The binder, a nanobody, covered a mostly helical patch on an XRE family transcriptional regulator from Massilia, where acidic and basic side chains lay among nonpolar ones.

Target sequence: MSTTTTDRKFVTIDVNNPAYNVGELLDTVMAKLAVKNDAALSRELGVSPTIVSNIRNVKVALSAAMMIRIHDVADMSITTIRSFLIAPPK

Starting nanobody: QWQLVESGGGLVQAGGSLRLSCTASGFIFSAFLVGWYRQTAGNEREWVAFITRSGILDYADSVKGRFTISRDNAKNTVYLQMNSLKPEDTAVYYCAAFAPGGKSSSWGQGTPVTVSS

This is the structural model for those sequences.
């Protein structure tokens, strides 16, 4: 199955990489939104508290859909969000 | 006991620059997410910039390209370099440090900045 004309860089997320710091990402979003706990964060993001807990505890990887939601809700660029999750380019 | 102390505020003409400092005592700043916020009279405090423990930065759109946040771990200090200042940047500026997991935050008393036209 071919895609038309996309030469985009794919983000490869490895939750076992030391650069994967989803906890710091969530804490930063909370600080930016002035909310004080993961329950309040889940309400701002429009997801269940279980989803936020599973992401924080690395029971699931942060999905592309959740990255877009953080981008929209916290006005945080995708580049900035990725910087919490992947090693910086050499 | 532990505190955050902001300094560096003052009166400056439009187009000028100021550097704000936020120095922590009684705890190690490098273990915390640090943000700068500002508040004008009659309004809610607005986020300006953050620097994370790992050194990731972000800025409010209204200050991008003009303000730079940085950290000097040896001095236990976070800076906000404010260039090309505008009258709408007039506010009391606060720094805040946030413990991991969102458990607690510490705030300074604020440093006033006035930008005259």
């Amino acid at each position: 199955m071919s895609t038309t004309t996309t030469d985009r860089k794919f983000v490869t997320i490895d939750v076992n990489n030391p650069a994967y710091n989803v906890g710091e990402l969530l804490d930063t979003v909370m600080a930016k939104l002035a909310v004080k706990n993961d329950a309040a964060l889940s309400r701002e993001l429009g997801v269940s508290p279980t989803i936020v807990s599973n992401i924080r505890n690395v029971k699931v990887a942060l999905s592309a859909a959740m990255m877009i939601r953080i981008h929209d809700v916290a006005d945080m660029s995708i580049t900035t969000i990725r910087s919490f999750l992947i090693a910086p380019p050499k | 006991q532990w505190q955050l102390v902001e300094s560096g505020g003052g009166l400056v003409q439009a187009g000028g620059s100021l550097r704000l400092s936020c120095t922590a005592s009684g705890f190690i700043f490098s273990a915390f997410l640090v943000g700068w916020y500002r508040q004008t009279a009659g309004n809610e405090r607005e986020w300006v910039a953050f620097i994370t423990r790992s050194g990731i930065l972000d800025y409010a759109d209204s200050v991008k390209g003009r303000f730079t946040i940085s950290r000097d771990n040896a001095k236990n200090t976070v800076y906000l370099q404010m260039n090309s200042l505008k009258p709408e940047d007039t506010a009391v500026y606060y720094c805040a440090a946030f413990a991991p997991g969102g458990k607690s935050s510490s705030w300074g008393q604020g440093t006033p900045v006035t930008v005259s036209s």

At the outset, binder Arg53 and Ser54 in CDR2 hydrogen-bonded to target Glu24, and the backbone of binder Gly101 in CDR3 to target Asp27. Binder Leu33, Trp47, Phe50, Ile56 and Phe98 covered a surface that included target Thr28, Ala31, Lys32 and Phe84. Numbering is sequential along each chain and follows no antibody scheme. All structures and effects on binding described here were computed, and none was measured.

## Design 1: L57I and K103R

Combining L57I in CDR2 with K103R in CDR3 left predicted binding about the same. Binder Leu57 had only grazed target Thr80, and Ile57 made no lasting contact, nor did either side chain at binder position 103. A salt bridge between binder Asp58 and target Lys32 disappeared without evident cost. The starting nanobody remained the parent sequence.

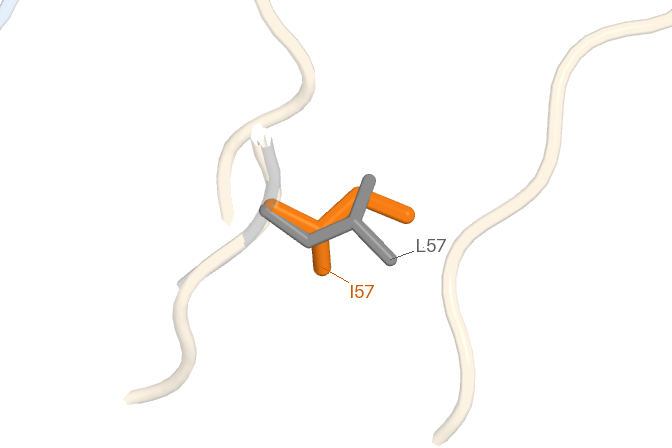
L57I, with no target residue near enough to draw; in the close-ups, old side chains are gray, new ones orange and target residues blue. These views use one predicted model apiece and draw its polar contacts as dashes; some don't hold up in repeat predictions, and the text doesn't count them.

## Design 2: S54D and I56L

The CDR2 mutations S54D and I56L produced a large predicted loss and were discarded. Binder Ser54 had hydrogen-bonded to target Glu24, and binder Ile56 had rested against target Ser83 and Phe84. The mutant could not be placed reliably on the target. Repulsion between the new aspartate and target Glu24 is plausible, but its effect cannot be separated from that of I56L.

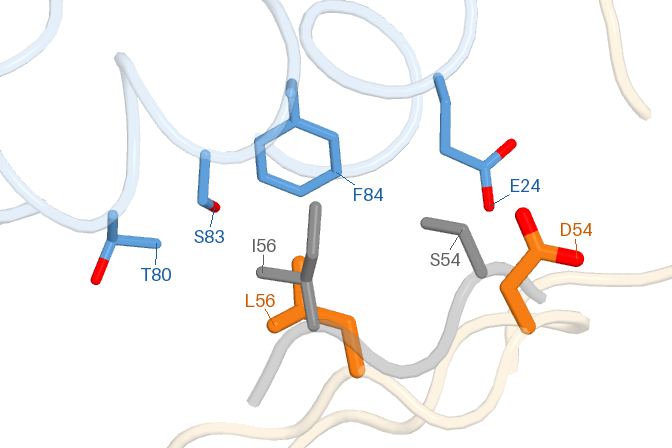
S54D and I56L with target Glu24, Thr80, Ser83 and Phe84.

## Design 3: T52Y

T52Y, in CDR2, was predicted to impair binding and was not kept. Binder Thr52 had fitted against target Glu24 and Phe84. A tyrosine ring may be too bulky for that space, although the modelled complex was too uncertain to show this.

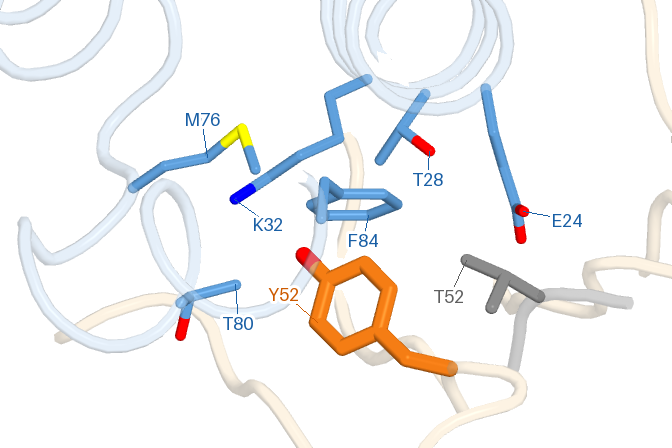
T52Y with target residues including Glu24, Thr28 and Phe84.

## Design 4: I56H and P100H

With I56H in CDR2 and P100H in CDR3, predicted affinity decreased, so the parent sequence stood. Binder Ile56 had lain against target Ser83 and Phe84, while binder Pro100 only brushed target Asp27. No dependable binding geometry emerged for the mutant. Polar histidine may be a poor partner for target Phe84, or losing proline may have loosened CDR3.

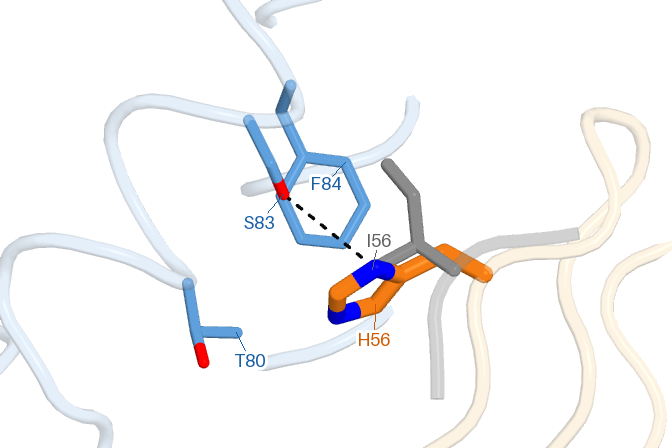
I56H with target Thr80, Ser83 and Phe84.

## Design 5: F50I and R53Y

F50I and R53Y, both in CDR2, gave a predicted gain and entered the parent sequence. Binder Phe50 had touched target Thr28, Lys32 and Met76, of which the smaller isoleucine kept only Thr28. Binder Arg53 had bonded to target Glu24 through its backbone, whereas Tyr53 lay against that glutamate and hydrogen-bonded to target Asp27. Nearby, binder Thr52 gained a hydrogen bond to target Glu24 and contact with Thr28, and binder Leu33 reached target Asp27. The pair seems to have seated the nanobody more closely on the helix, though neither mutation can be credited alone.

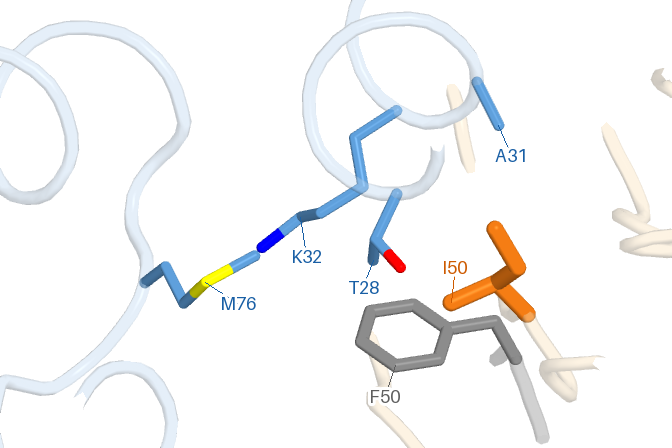
F50I with target Thr28, Ala31, Lys32 and Met76.

## Design 6: I56F

The CDR2 mutation I56F made the nanobody more likely to bind, by the model, and was carried forward. In the parent sequence, binder Ile56 met only target Phe84, but the phenyl ring spanned target Thr28, Thr80 and Phe84. Binder Leu33 and Ile50 also gained contact with target Ala31 and Lys32, respectively. The broader nonpolar coverage apparently outweighed reduced packing by binder Thr52 and a lost backbone hydrogen bond from binder Ser54.

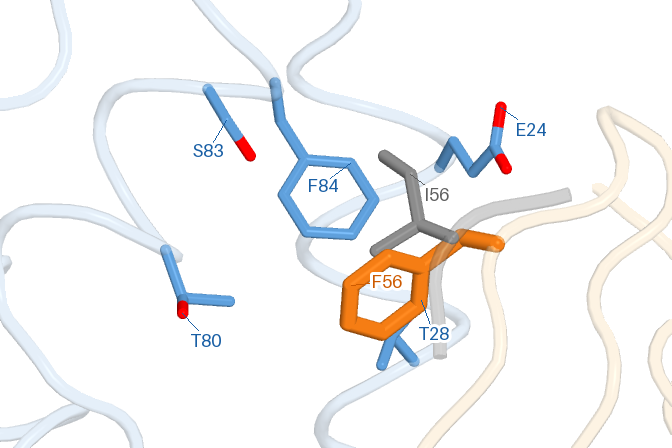
I56F with target residues including Thr28, Thr80 and Phe84.

## Design 7: Y53R and S105E

Y53R in CDR2, together with S105E in CDR3, sharply decreased predicted affinity, and both were dropped. Binder Tyr53 had leaned on target Glu24 and Asp27 and hydrogen-bonded to the latter. Arginine, despite its complementary charge, only skimmed target Asn21 and Glu24. Binder Glu105 formed a salt bridge with target Lys36, which serine had scarcely reached, but binder Gly102 lost its backbone hydrogen bond to target Asp27 and binder Trp107 left target Ala34. The new charge pair evidently did not compensate.

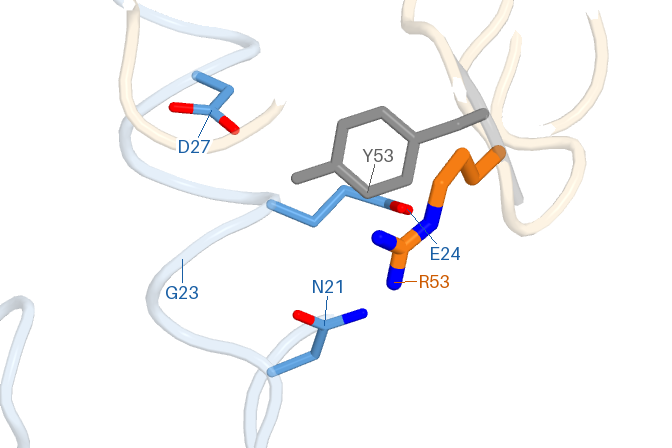
Y53R with target Asn21, Gly23, Glu24 and Asp27.

## Design 8: F56L and S104E

A predicted loss followed F56L in CDR2 and S104E in CDR3, leaving the parent sequence unchanged. Binder Leu56 kept contact with target Phe84 but gave up Thr28 and Thr80, consistent with a need for the ring's reach. Binder Ser104 had been marginally in touch with target Lys36, and glutamate found no stable partner there.

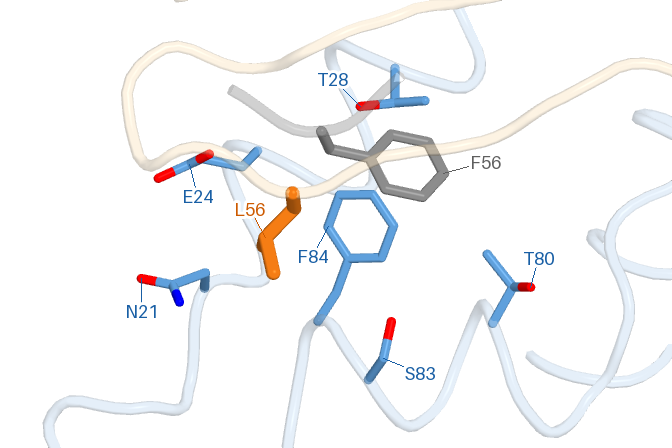
F56L with target residues including Thr28, Thr80 and Phe84.

## Design 9: L33R and Y53R

L33R in CDR1 and Y53R in CDR2 were predicted to impair binding severely and were rejected. Binder Leu33 had covered target Asp27, Thr28 and Ala31, while binder Tyr53 engaged target Glu24 and Asp27. The mutant's position on the target was uncertain. Burying a long, charged side chain against the helix may have compounded the loss of the tyrosine.

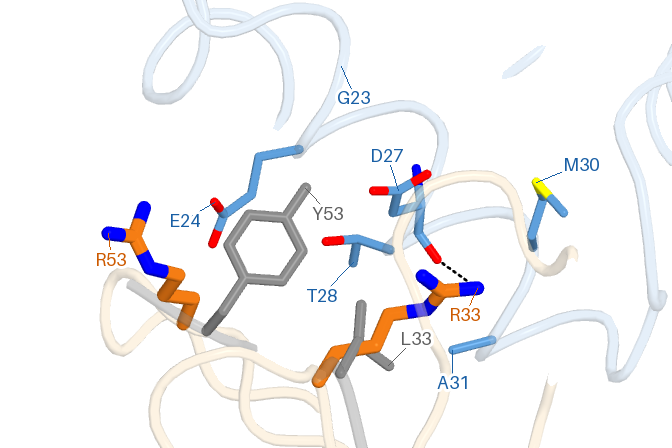
L33R and Y53R with target residues including Glu24, Asp27, Thr28 and Ala31.

## Design 10: S54R

S54R, in CDR2, made no appreciable difference to predicted affinity and was not adopted. In place of the serine's hydrogen bond to target Glu24, binder Arg54 formed a salt bridge with it, hydrogen-bonded to target Asn21 and lay against both. The cost of desolvating and ordering a flexible arginine may have cancelled these additions.

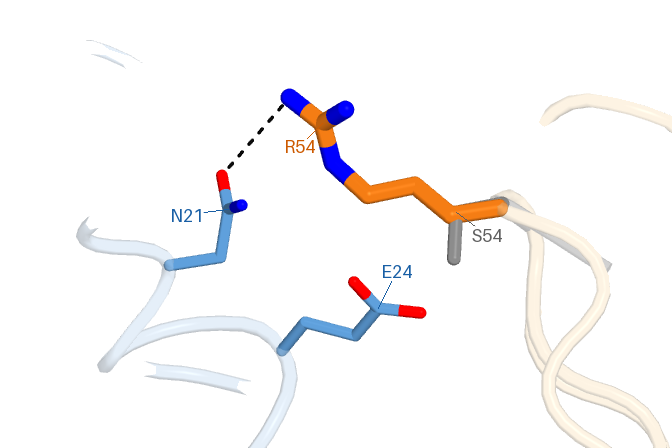
S54R with target Asn21 and Glu24.

## Design 11: L33N and A99N

Carrying L33N in CDR1 and A99N in CDR3, the nanobody was less likely to bind, by the model, and neither mutation was retained. Binder Asn33 hardly reached target Asp27, whereas leucine had covered Asp27, Thr28 and Ala31. Binder Asn99 lost the alanine's faint contact with target Asp27, and binder Tyr53 no longer hydrogen-bonded to that residue. Lost nonpolar packing at position 33 is a likely cause, though it was not isolated.

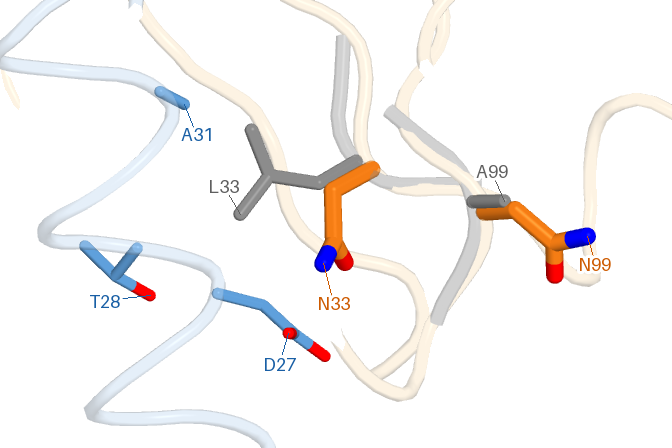
L33N and A99N with target Asp27, Thr28 and Ala31.

## Design 12: Y53R and A99S

Pairing Y53R in CDR2 with A99S in CDR3 led to a predicted loss, and the parent sequence was kept. Binder Arg53 merely grazed target Glu24, without the tyrosine's packing or its hydrogen bond to target Asp27. Binder residue 99 stayed at the fringe of that aspartate as either alanine or serine, so the contacts point toward position 53.

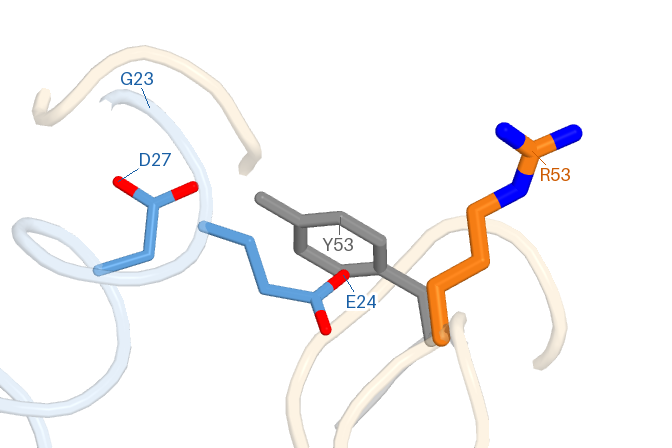
Y53R with target Gly23, Glu24 and Asp27.

## Design 13: A99S and G102Y

The CDR3 mutations A99S and G102Y were predicted to improve binding, and both joined the parent sequence. Binder Gly102 had used its backbone to hydrogen-bond to target Asp27 and Asp38. Tyrosine instead bonded to the backbone of target Asp27 and Ala31 and settled against Asp27, Met30 and Lys36, pairing polar anchoring with a broad ring surface. Binder Leu33, Ile50 and Phe98 gave up some packing, while Ser99 remained as peripheral as the alanine had been.

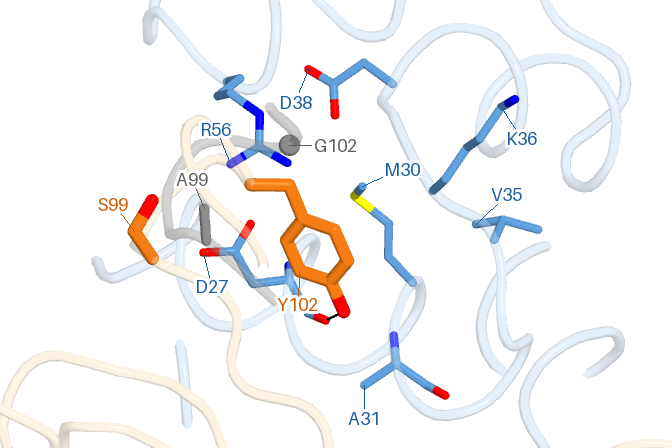
G102Y and A99S with target residues including Asp27, Met30, Ala31 and Lys36.

## Design 14: Y102G

Predicted affinity decreased with the CDR3 reversion Y102G, so tyrosine stayed. Its hydrogen bonds and packing gave way to glancing contacts with target Asp27, Met30, Lys36 and their neighbours. Binder Leu33 and Phe98 recovered contact with target Thr28 and Ala31, respectively, without making up the difference. Because binder Ser99 was present in both sequences, this comparison isolated the predicted benefit of Tyr102.

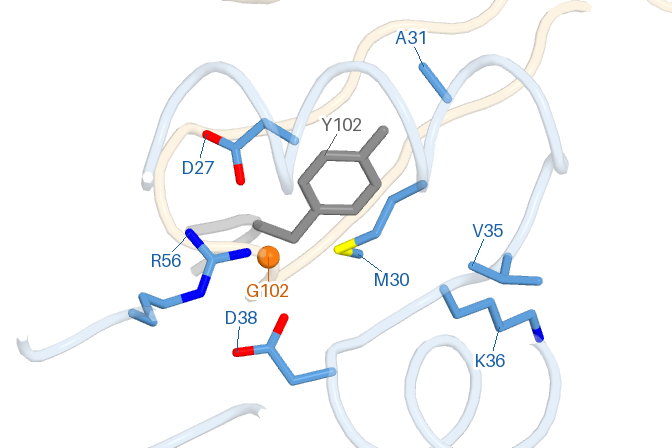
Y102G with target residues including Asp27, Met30, Ala31 and Lys36.

## Design 15: I50L and P100K

I50L in CDR2 and P100K in CDR3 increased predicted affinity and were carried forward. Binder Ile50 had been touching only target Thr28, and leucine extended to target Lys32 as well. Branching farther from the backbone may help it meet the lysine's aliphatic stem. Binder Lys100, like proline, scarcely met target Asp27, although a contribution from its charge or flexibility cannot be excluded.

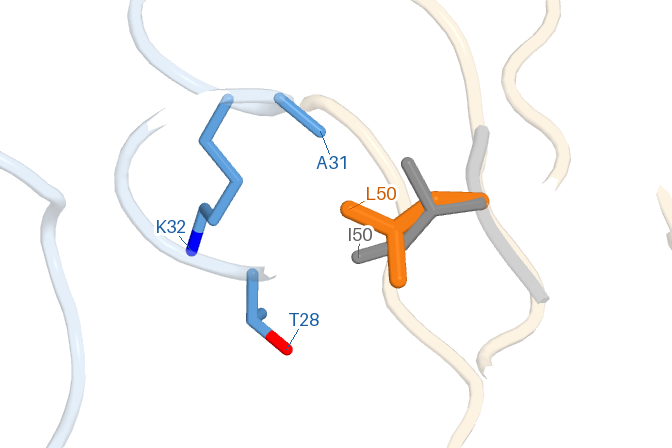
I50L with target Thr28, Ala31 and Lys32.

## Design 16: L50Q

The single CDR2 mutation L50Q caused a large predicted loss and was discarded. Binder Gln50 hydrogen-bonded to the backbone of target Thr28 but surrendered the leucine's packing against Thr28 and Lys32. Binder Tyr102 also lost its bond to the backbone of target Asp27. A polar amide appears to be a poor substitute for nonpolar surface here, even when it finds a partner.

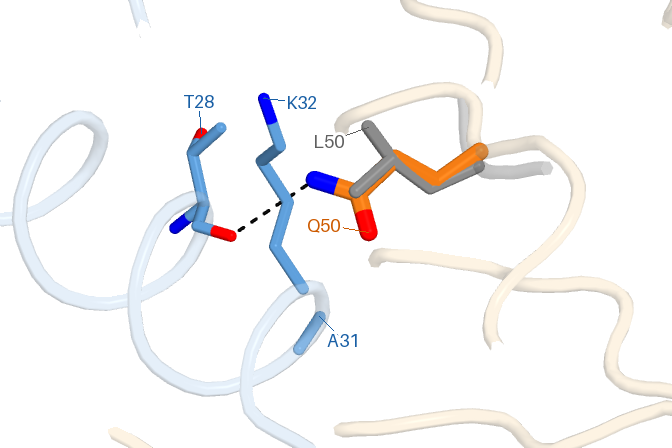
L50Q with target Thr28, Ala31 and Lys32.

## Design 17: K100R

With K100R in CDR3, the nanobody was about as likely to bind as before, by the model, and lysine was retained. Both side chains only brushed target Asp27, so the exchange preserved the charge and added no firm contact.

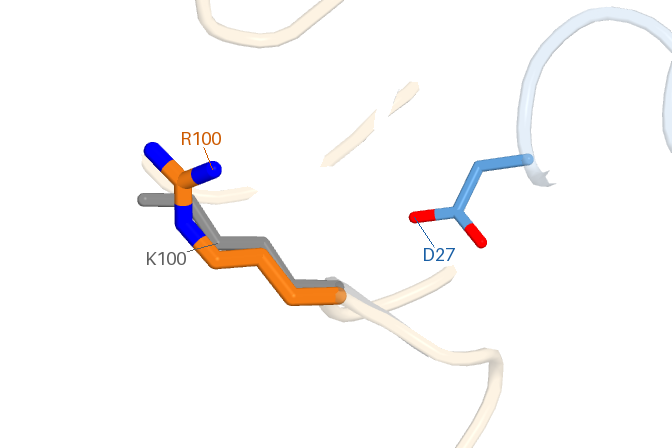
K100R with target Asp27.

## Design 18: T52R

T52R, in CDR2, was predicted to impair binding greatly and was not kept. Binder Arg52 lay against target Glu24 and Phe84 but lacked the threonine's hydrogen bond to Glu24. Binder Phe56 lost contact with target Thr28 and Phe84, and binder Leu50 with target Lys32, despite some added contacts in CDR3. As with tyrosine at this position, bulk may have disturbed the fit of CDR2.

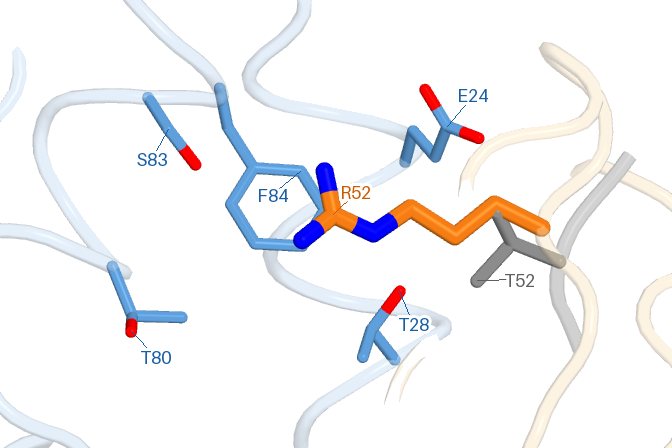
T52R with target residues including Glu24, Thr28 and Phe84.

## The final sequence and the target's preferences

Design 15 was the best overall, with a confidently modelled interface and a large predicted gain over the starting nanobody. It carried F50L, R53Y, I56F, A99S, P100K and G102Y.

Final nanobody: QWQLVESGGGLVQAGGSLRLSCTASGFIFSAFLVGWYRQTAGNEREWVALITYSGFLDYADSVKGRFTISRDNAKNTVYLQMNSLKPEDTAVYYCAAFSKGYKSSSWGQGTPVTVSS

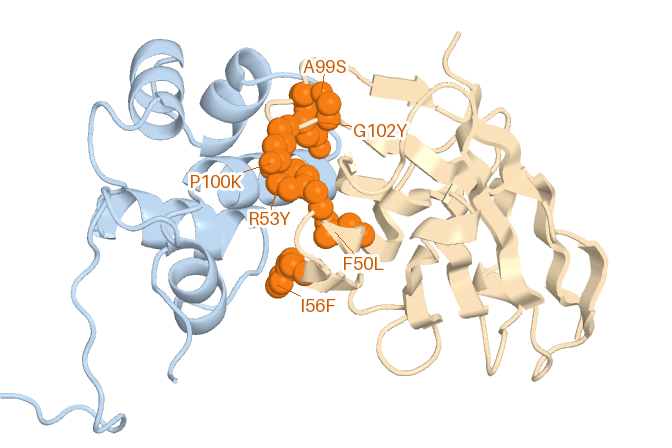
The final complex, with the target in pale blue, the binder in pale orange and side chains that differ from the start as orange spheres.

The predictions favored nonpolar coverage of the target's helical face: binder Leu33 against target Asp27 and Ala31, binder Leu50 against target Thr28 and Lys32, and binder Phe56 across target Thr28, Thr80 and Phe84. Around target Glu24 and Asp27, they favored neutral hydrogen-bonding residues on the binder, with a small threonine at 52 and tyrosines at 53 and 102 that supplied packing as well. Single mutations supported the choices at 50, 52, 56 and 102, whereas the evidence for 33 and 53 came from pairs. Unmutated binder residues completed the interface, with Tyr37 on target Ala31, Trp47 and Asp58 on target Lys32, and Gly101 on target Asp27.

Binder position 54 accepted serine or arginine, and conservative changes at 57, 100 and 103 mattered little. The predictions disfavored bulky residues at 52, glutamine at 50 and glycine at 102, as well as paired mutations that included polar residues at 33, aspartate at 54, or leucine or histidine at 56. Charge complementarity alone was a poor guide, since no design that introduced arginine beside the target's acidic residues improved predicted binding.